Editing a nanobody against a Megasphaera DUF3343 domain-containing protein

Target sequence: MERYGLILFPETREAMTAEKEGRAHGFTVRIVPTPGKLVASCGFSLRYELSGEEALYHFLQDLFVRTDGWYHVMRQGLSTEYERWK

Starting nanobody, numbered sequentially along the chain: QVQLQESGGGSVQAGGSLTLSCAASGYTDSNIAMGWFRQAPGKENEGVAAIFGGGDLLTYADSVKGRFTISRDNAKDTVYLRMNSLKPEDTAIYYCASKDPKYRFGGPWKYWGQGTQVTVSS

A model of the two together, with the target as the first chain:
Amino acid sequence: MERYGLILFPETREAMTAEKEGRAHGFTVRIVPTPGKLVASCGFSLRYELSGEEALYHFLQDLFVRTDGWYHVMRQGLSTEYERWK
Amino acid sequence: QVQLQESGGGSVQAGGSLTLSCAASGYTDSNIAMGWFRQAPGKENEGVAAIFGGGDLLTYADSVKGRFTISRDNAKDTVYLRMNSLKPEDTAIYYCASKDPKYRFGGPWKYWGQGTQVTVSS
Repeated sequence: MERYGLILFPETREAMTAEKEGRAHGFTVRIVPTPGKLVASCGFSLRYELSGEEALYHFLQDLFVRTDGWYHVMRQGLSTEYERWK
Repeated sequence: QVQLQESGGGSVQAGGSLTLSCAASGYTDSNIAMGWFRQAPGKENEGVAAIFGGGDLLTYADSVKGRFTISRDNAKDTVYLRMNSLKPEDTAIYYCASKDPKYRFGGPWKYWGQGTQVTVSS
């Protein structure tokens, strides 16, 4: 079973800012294509590790980065489940 | 006890300028993260600008980039928001906020001022 976080954004610029600044401040994050199962304004999302989730959430608020939802992703075999966290 | 007090609000015509001040007391470390937030009638509180550490990280909302400048005077424990090219959309109550001293960044905004009104007329 694989679990990780996923952040959706209203625009690509927000995702790029979140990745750049998150990495610069010690977060393990990377841009990934937005899963087709999720309704999104933009085709890019940010994958993050759940262990640092609260810190990342407040950090992006400090940067005034706009987000369109934070999801917990659970992948087991061919099954992928999404649960909105914020 | 940490206390924040805003000043410098007022009324101005569109295109005008104002500078807000936030005096902080009760801190022993002049590198406390501080920021400006605003709330327009019927809208949620939104971030405007913030300053972290000794000024090595400054953040701005997209709606104010290029028009607003945050700065601090560590000798006076005061943070400023210089607002230029003001628009009617900037009309709001502006609040100063700071974090618990143990956070350089991240963590919640813990201490809040009472707010100062800025009104921009067309």

All structures here are computed rather than measured, so read every effect on binding as a prediction.

Trial 1. In the binder's CDR3, K99 forms a salt bridge with target D62, and G107 grazes target H58 and D62. Would K99Y+G107Q be expected to mature affinity? Prediction: No, it erodes affinity, and the starting design stays. The variant has no reliable modeled placement. Losing the charge pair or crowding the loop with glutamine could each be responsible.

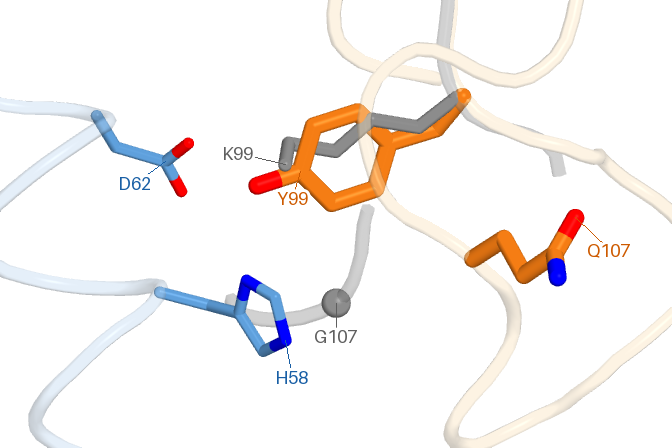
K99Y+G107Q laid onto the earlier pose beside target H58 and D62, with old side chains gray, new ones orange and target residues blue. Only one of the repeated predictions is pictured each time, with dashes for its possible hydrogen bonds; the description keeps to bonds found in a majority of the models.

Trial 2. Binder T59 hydrogen-bonds to the backbone of target D62 and rests against target L63 and F64, while binder F105 lies on target H25 and F59. Would T59S+F105L make the binder better? Prediction: Probably not; it looks about the same and is not kept. Serine retains the hydroxyl and the same contacts. Leucine keeps target F59 and trades H25 for D62, apparently an even exchange overall.

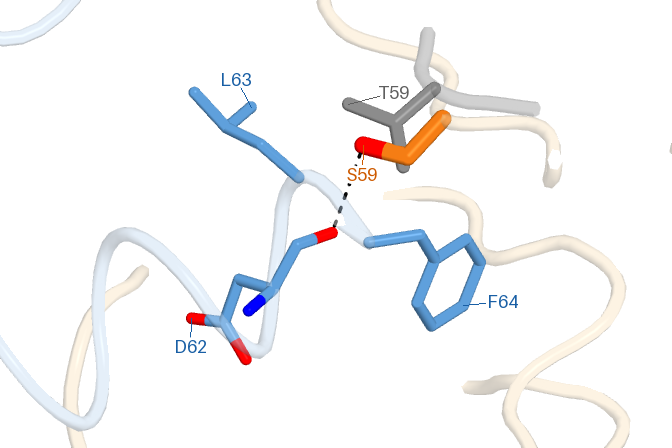
T59S with target D62, L63 and F64.

Trial 3. The backbone of binder G106 hydrogen-bonds to target D62, and neighboring G107 skims target H58 and D62. How does predicted affinity change with G106S+G107D? Prediction: It falls, so both glycines stay. No dependable complex emerges. Side chains may cramp this turn, and the aspartate may repel target D62.

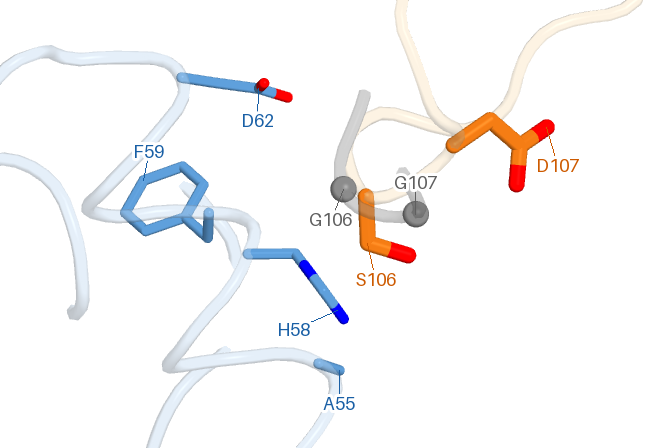
G106S+G107D with target A55, H58, F59 and D62.

Trial 4. Binder L57 brushes target H25, binder F105 covers target H25 and F59, and binder G106 makes its backbone bond to target D62. In what direction, if any, would L57F+F105Y+G106D move binding? Prediction: Downward, and the edits are dropped. The new contacts are uncertain. An acid near target D62 is a plausible cause, but either enlarged side chain could contribute.

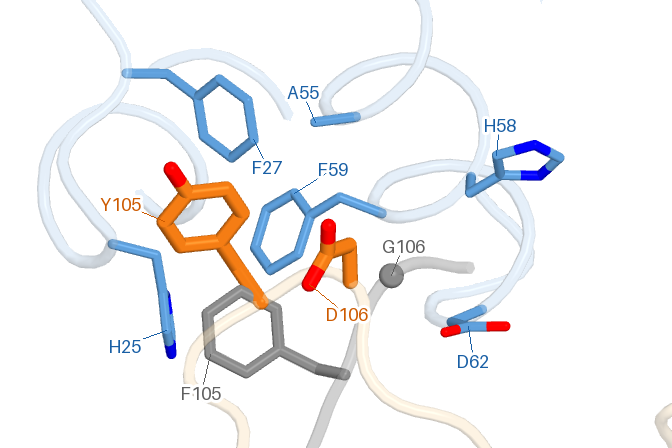
F105Y+G106D with target H25, F27, A55, H58, F59 and D62.

Trial 5. Binder A50, in CDR2, touches target F64, and binder G106 bonds to target D62. How does A50T+G106A change binding? Prediction: It erodes binding, leaving the starting design in place. The binder finds no convincing position. Even a methyl group may be too much at binder position 106, though the threonine's effect cannot be separated.

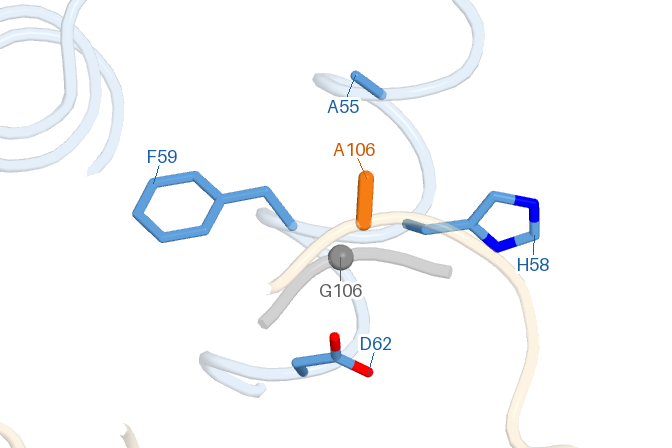
G106A with target A55, H58, F59 and D62.

Trial 6. Binder A50 and T59 both meet target F64, and the threonine also contacts target L63 and bonds to the backbone of target D62. What would A50Y+T59I do to target engagement? Prediction: Probably stronger engagement, making this the best design so far. Binder Y50 lies against target D62 and F64, binder I59 keeps target L63 and F64, and framework A61 now reaches F64 too. The hydrogen bonds from binder T59 and G106 disappear. The binder's own D62 loses its salt bridge to target R13 but escapes the like charge of target E14. Fuller burial of the nonpolar patch plausibly outweighs the lost polar contacts.

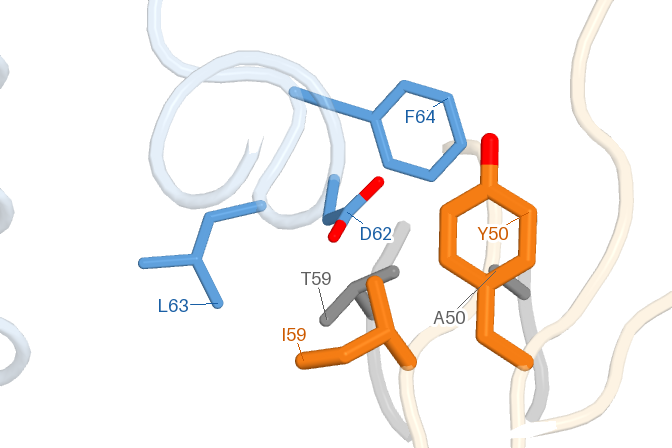
A50Y+T59I with target D62, L63 and F64.

Trial 7. Binder F52 presses against target D62, to which binder W109 donates a hydrogen bond. Would F52N+W109H be expected to mature affinity? Prediction: No, it erodes affinity severely and is discarded. No trustworthy binding geometry remains. Shrinking both aromatic residues probably dismantles the enclosure around that aspartate.

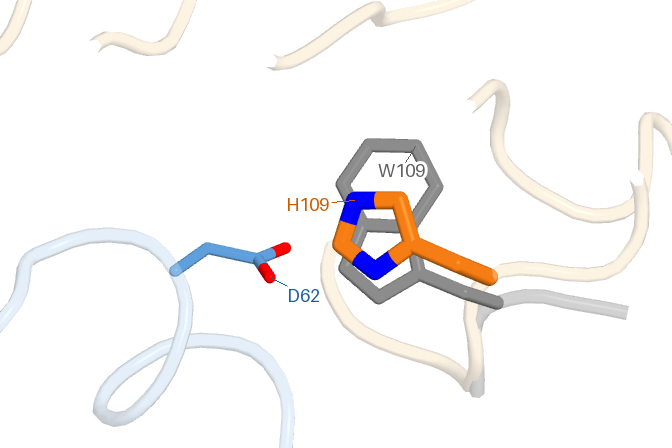
W109H with target D62.

Trial 8. Binder I59 sits against target L63 and F64, while binder G106 lightly touches target A55, H58, F59 and D62. Would I59R+G106S make the binder better? Prediction: Probably not; it looks far worse, and neither edit stays. The modeled placement is unreliable. Arginine may bring an unwelcome charge to a nonpolar patch, and serine may crowd the target helix.

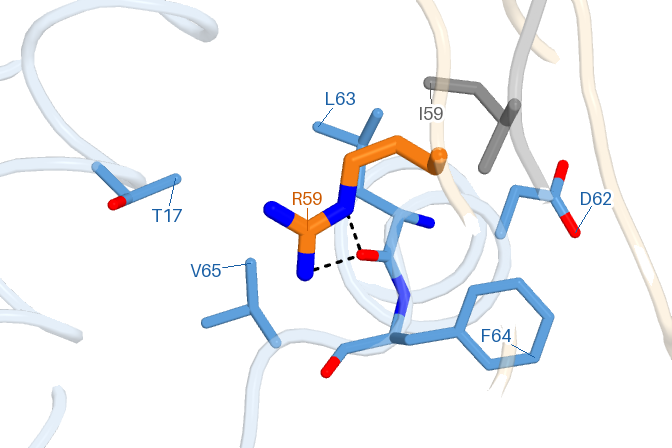
I59R with target T17, D62, L63, F64 and V65.

Trial 9. Binder F105 rests on target H25 and F59, binder G107 grazes target A55 and H58, and binder W109 bonds to target D62. How does predicted affinity change with F105S+G107K+W109I? Prediction: It falls steeply, and the set is rejected. New contacts cannot be assigned with confidence. Removing two aromatic surfaces and a hydrogen bond while adding a long lysine probably disrupts CDR3's fit.

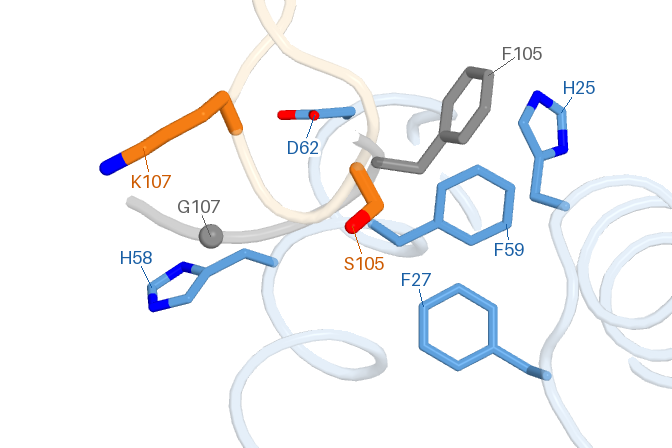
F105S+G107K with target H25, F27, H58, F59 and D62.

Trial 10. Binder I32, in CDR1, has no lasting target contact. Binder F105 meets target H25 and F59, and binder G107 skims target A55 and H58. In what direction, if any, would I32L+F105W+G107A move binding? Prediction: Upward, and all three edits carry forward. Binder L32 still lacks a steady partner, W105 covers the same target pair, and A107 brushes target H58 and D62. The broader ring may fit more snugly and alanine may steady the loop, but no edit can be credited alone.

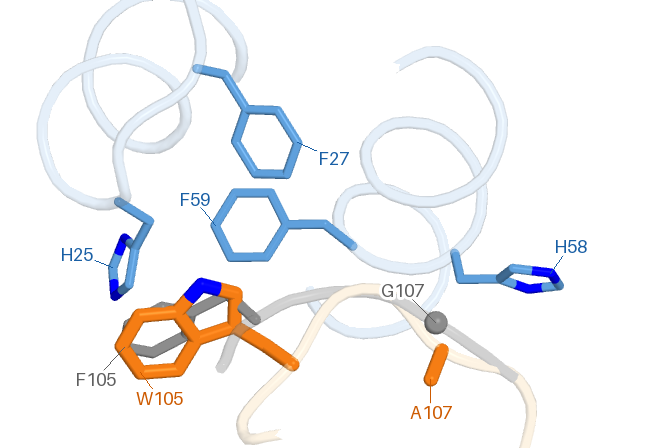
F105W+G107A with target H25, F27, H58 and F59.

Trial 11. Binder D29, in CDR1, makes no consistent contact with the target. How does D29S change binding? Prediction: It leaves binding about as is, and the aspartate stays. Serine finds no regular partner either, so no direct interaction is gained or lost there.

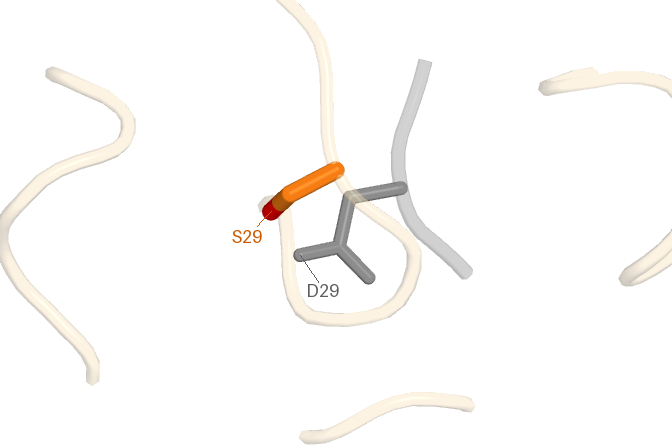
D29S, with no target residue close enough to draw.

Trial 12. Binder W109 hydrogen-bonds to target D62. What would W109H alone do to target engagement? Prediction: Probably much weaker engagement, so tryptophan remains. The complex loses its well-defined arrangement. Histidine can also donate a hydrogen bond, but its smaller ring likely cannot match tryptophan's reach and bulk.

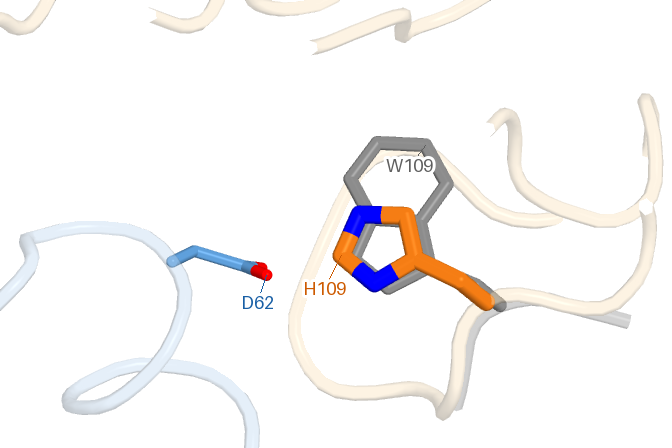
W109H with target D62.

Trial 13. Neither binder A33 in CDR1 nor binder R104 in CDR3 touches the target steadily. Would A33S+R104K be expected to mature affinity? Prediction: Yes, it matures affinity and becomes the best design so far. The new residues also lack persistent target contacts, so the contacts do not explain the gain.

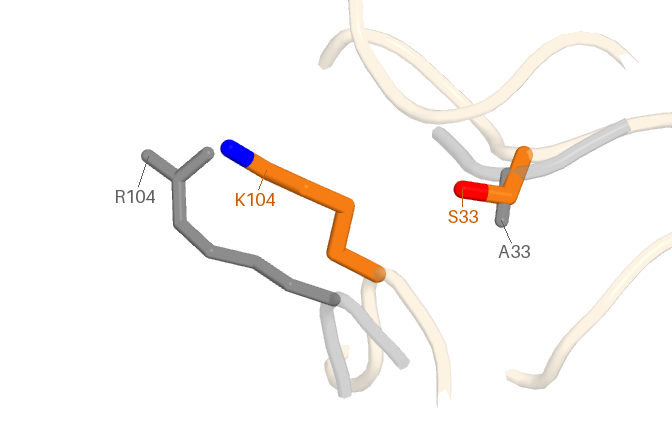
A33S+R104K, with no target residue near enough to show.

Trial 14. Binder D29 still has no regular target partner, but the design now carries S33 and K104. Would D29S make this binder better? Prediction: Probably, yes, and the edit is kept. Serine makes no stable target contact, although binder L57 now settles against target H25. Since the same edit is neutral in trial 11, any benefit seems indirect and dependent on the surrounding sequence.

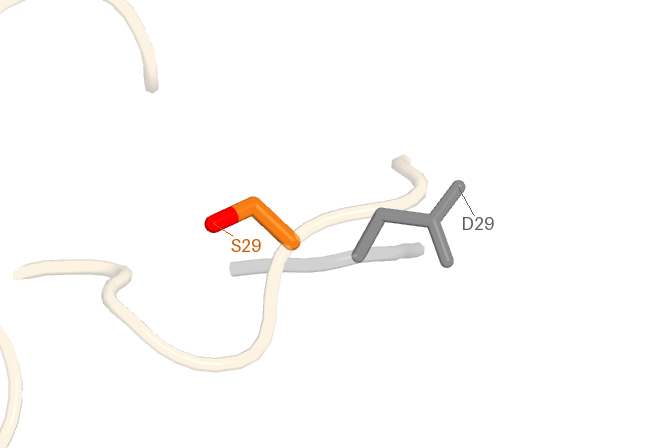
D29S, with no target residue within drawing range.

Trial 15. Binder L57 lies against target H25 and F59, binder G106 grazes target E54, A55, H58 and F59, and binder P108 leans on target H58. How does predicted affinity change with L57Y+G106S+P108M? Prediction: It falls sharply, and none of the edits is kept. No credible bound arrangement appears. Tyrosine may be too bulky, or replacing glycine and proline may reshape CDR3.

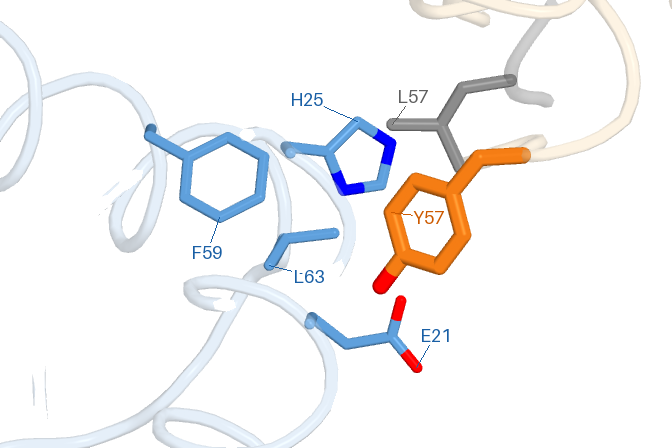
L57Y with target E21, H25, F59 and L63.

Trial 16. Binder W109 both presses on target D62 and hydrogen-bonds to it. In what direction, if any, would W109F move binding? Prediction: Far downward, so the edit is dropped. Phenylalanine has no donor and only just reaches the aspartate. Together with W109H, this suggests the position needs both the large ring and its NH group.

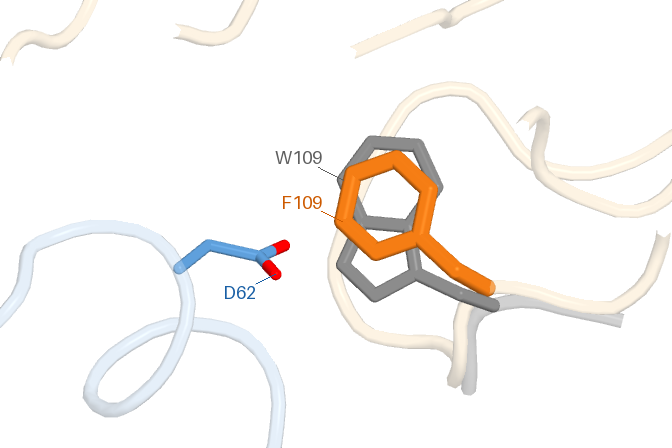
W109F with target D62.

Trial 17. Binder F52 rests against target D62. How does F52H change binding? Prediction: It erodes binding greatly, and phenylalanine stays. Histidine keeps the contact and even adds a hydrogen bond to that aspartate, so contacts alone do not explain the loss. Burying a more polar ring may cost more than the bond returns.

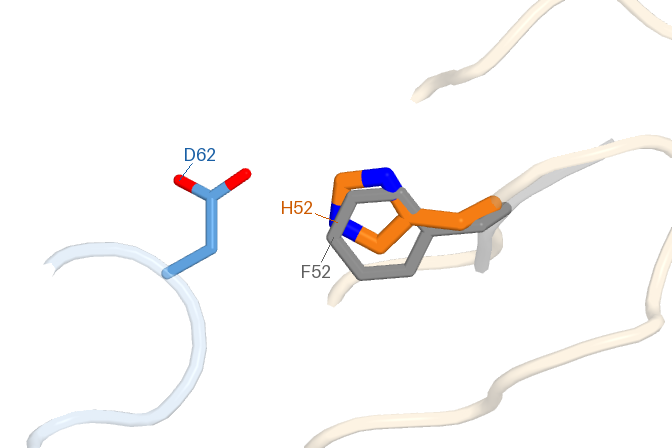
F52H with target D62.

Trial 18. Binder G106 lightly touches target E54, A55, H58 and F59. What would G106N do to target engagement? Prediction: Probably much weaker engagement, and glycine is retained. Asparagine contacts target F27, A55 and F59, but packing is lost between binder L57 and target H25, binder W105 and target F59, and binder W109 and target D62. The added side chain seems to wedge the surfaces apart.

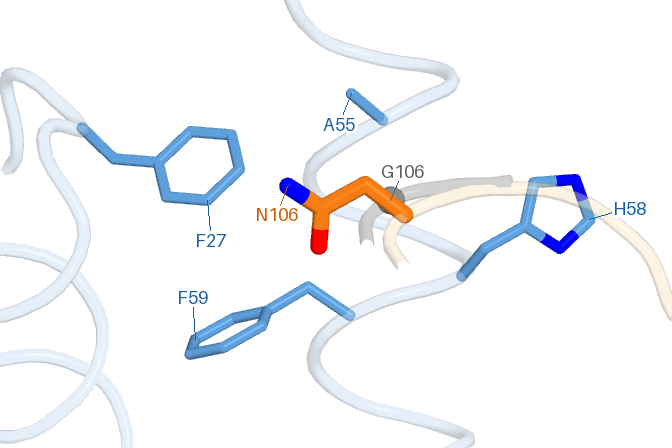
G106N with target F27, A55, H58 and F59.

The best design overall comes from trial 14. It carries D29S+I32L+A33S+A50Y+T59I+R104K+F105W+G107A and is predicted to be far better than the start, with a confidently modeled interface.

Final sequence: QVQLQESGGGSVQAGGSLTLSCAASGYTSSNLSMGWFRQAPGKENEGVAYIFGGGDLLIYADSVKGRFTISRDNAKDTVYLRMNSLKPEDTAIYYCASKDPKYKWGAPWKYWGQGTQVTVSS

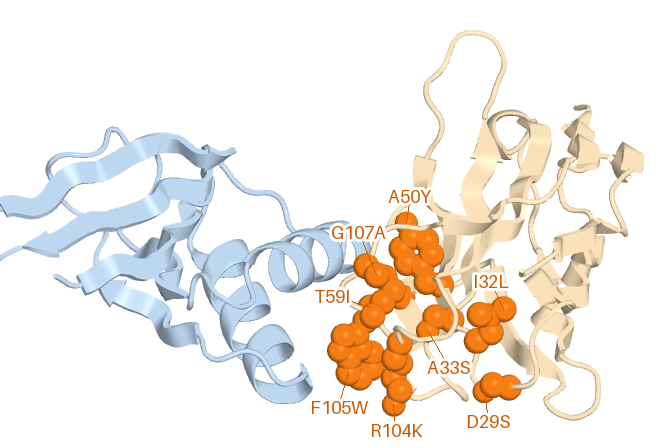
The final complex, with the target pale blue, the binder pale orange and side chains that differ from the start as orange spheres.

The predictions favor a binder that surrounds target D62 with a salt bridge from K99, a hydrogen bond from W109 and the rings of Y50 and F52. They also favor ample nonpolar cover nearby. Binder Y50, I59 and A61 gather around target F64, with the isoleucine also reaching target L63. Binder L57 and W105 cover target H25 and F59, with the tryptophan also bonding to the H25 backbone, while binder P108 rests on target H58.

The edits most clearly disfavored are smaller rings at binder position 109, histidine at 52 and asparagine at 106. Every variant that replaces binder G106 fares worse, so glycine is the safest choice there. Charge at binder position 59 and large or charged residues at 107 also look risky, though they appear only alongside other edits. Overall, close fit seems to matter more to predicted binding than adding hydrogen bonds.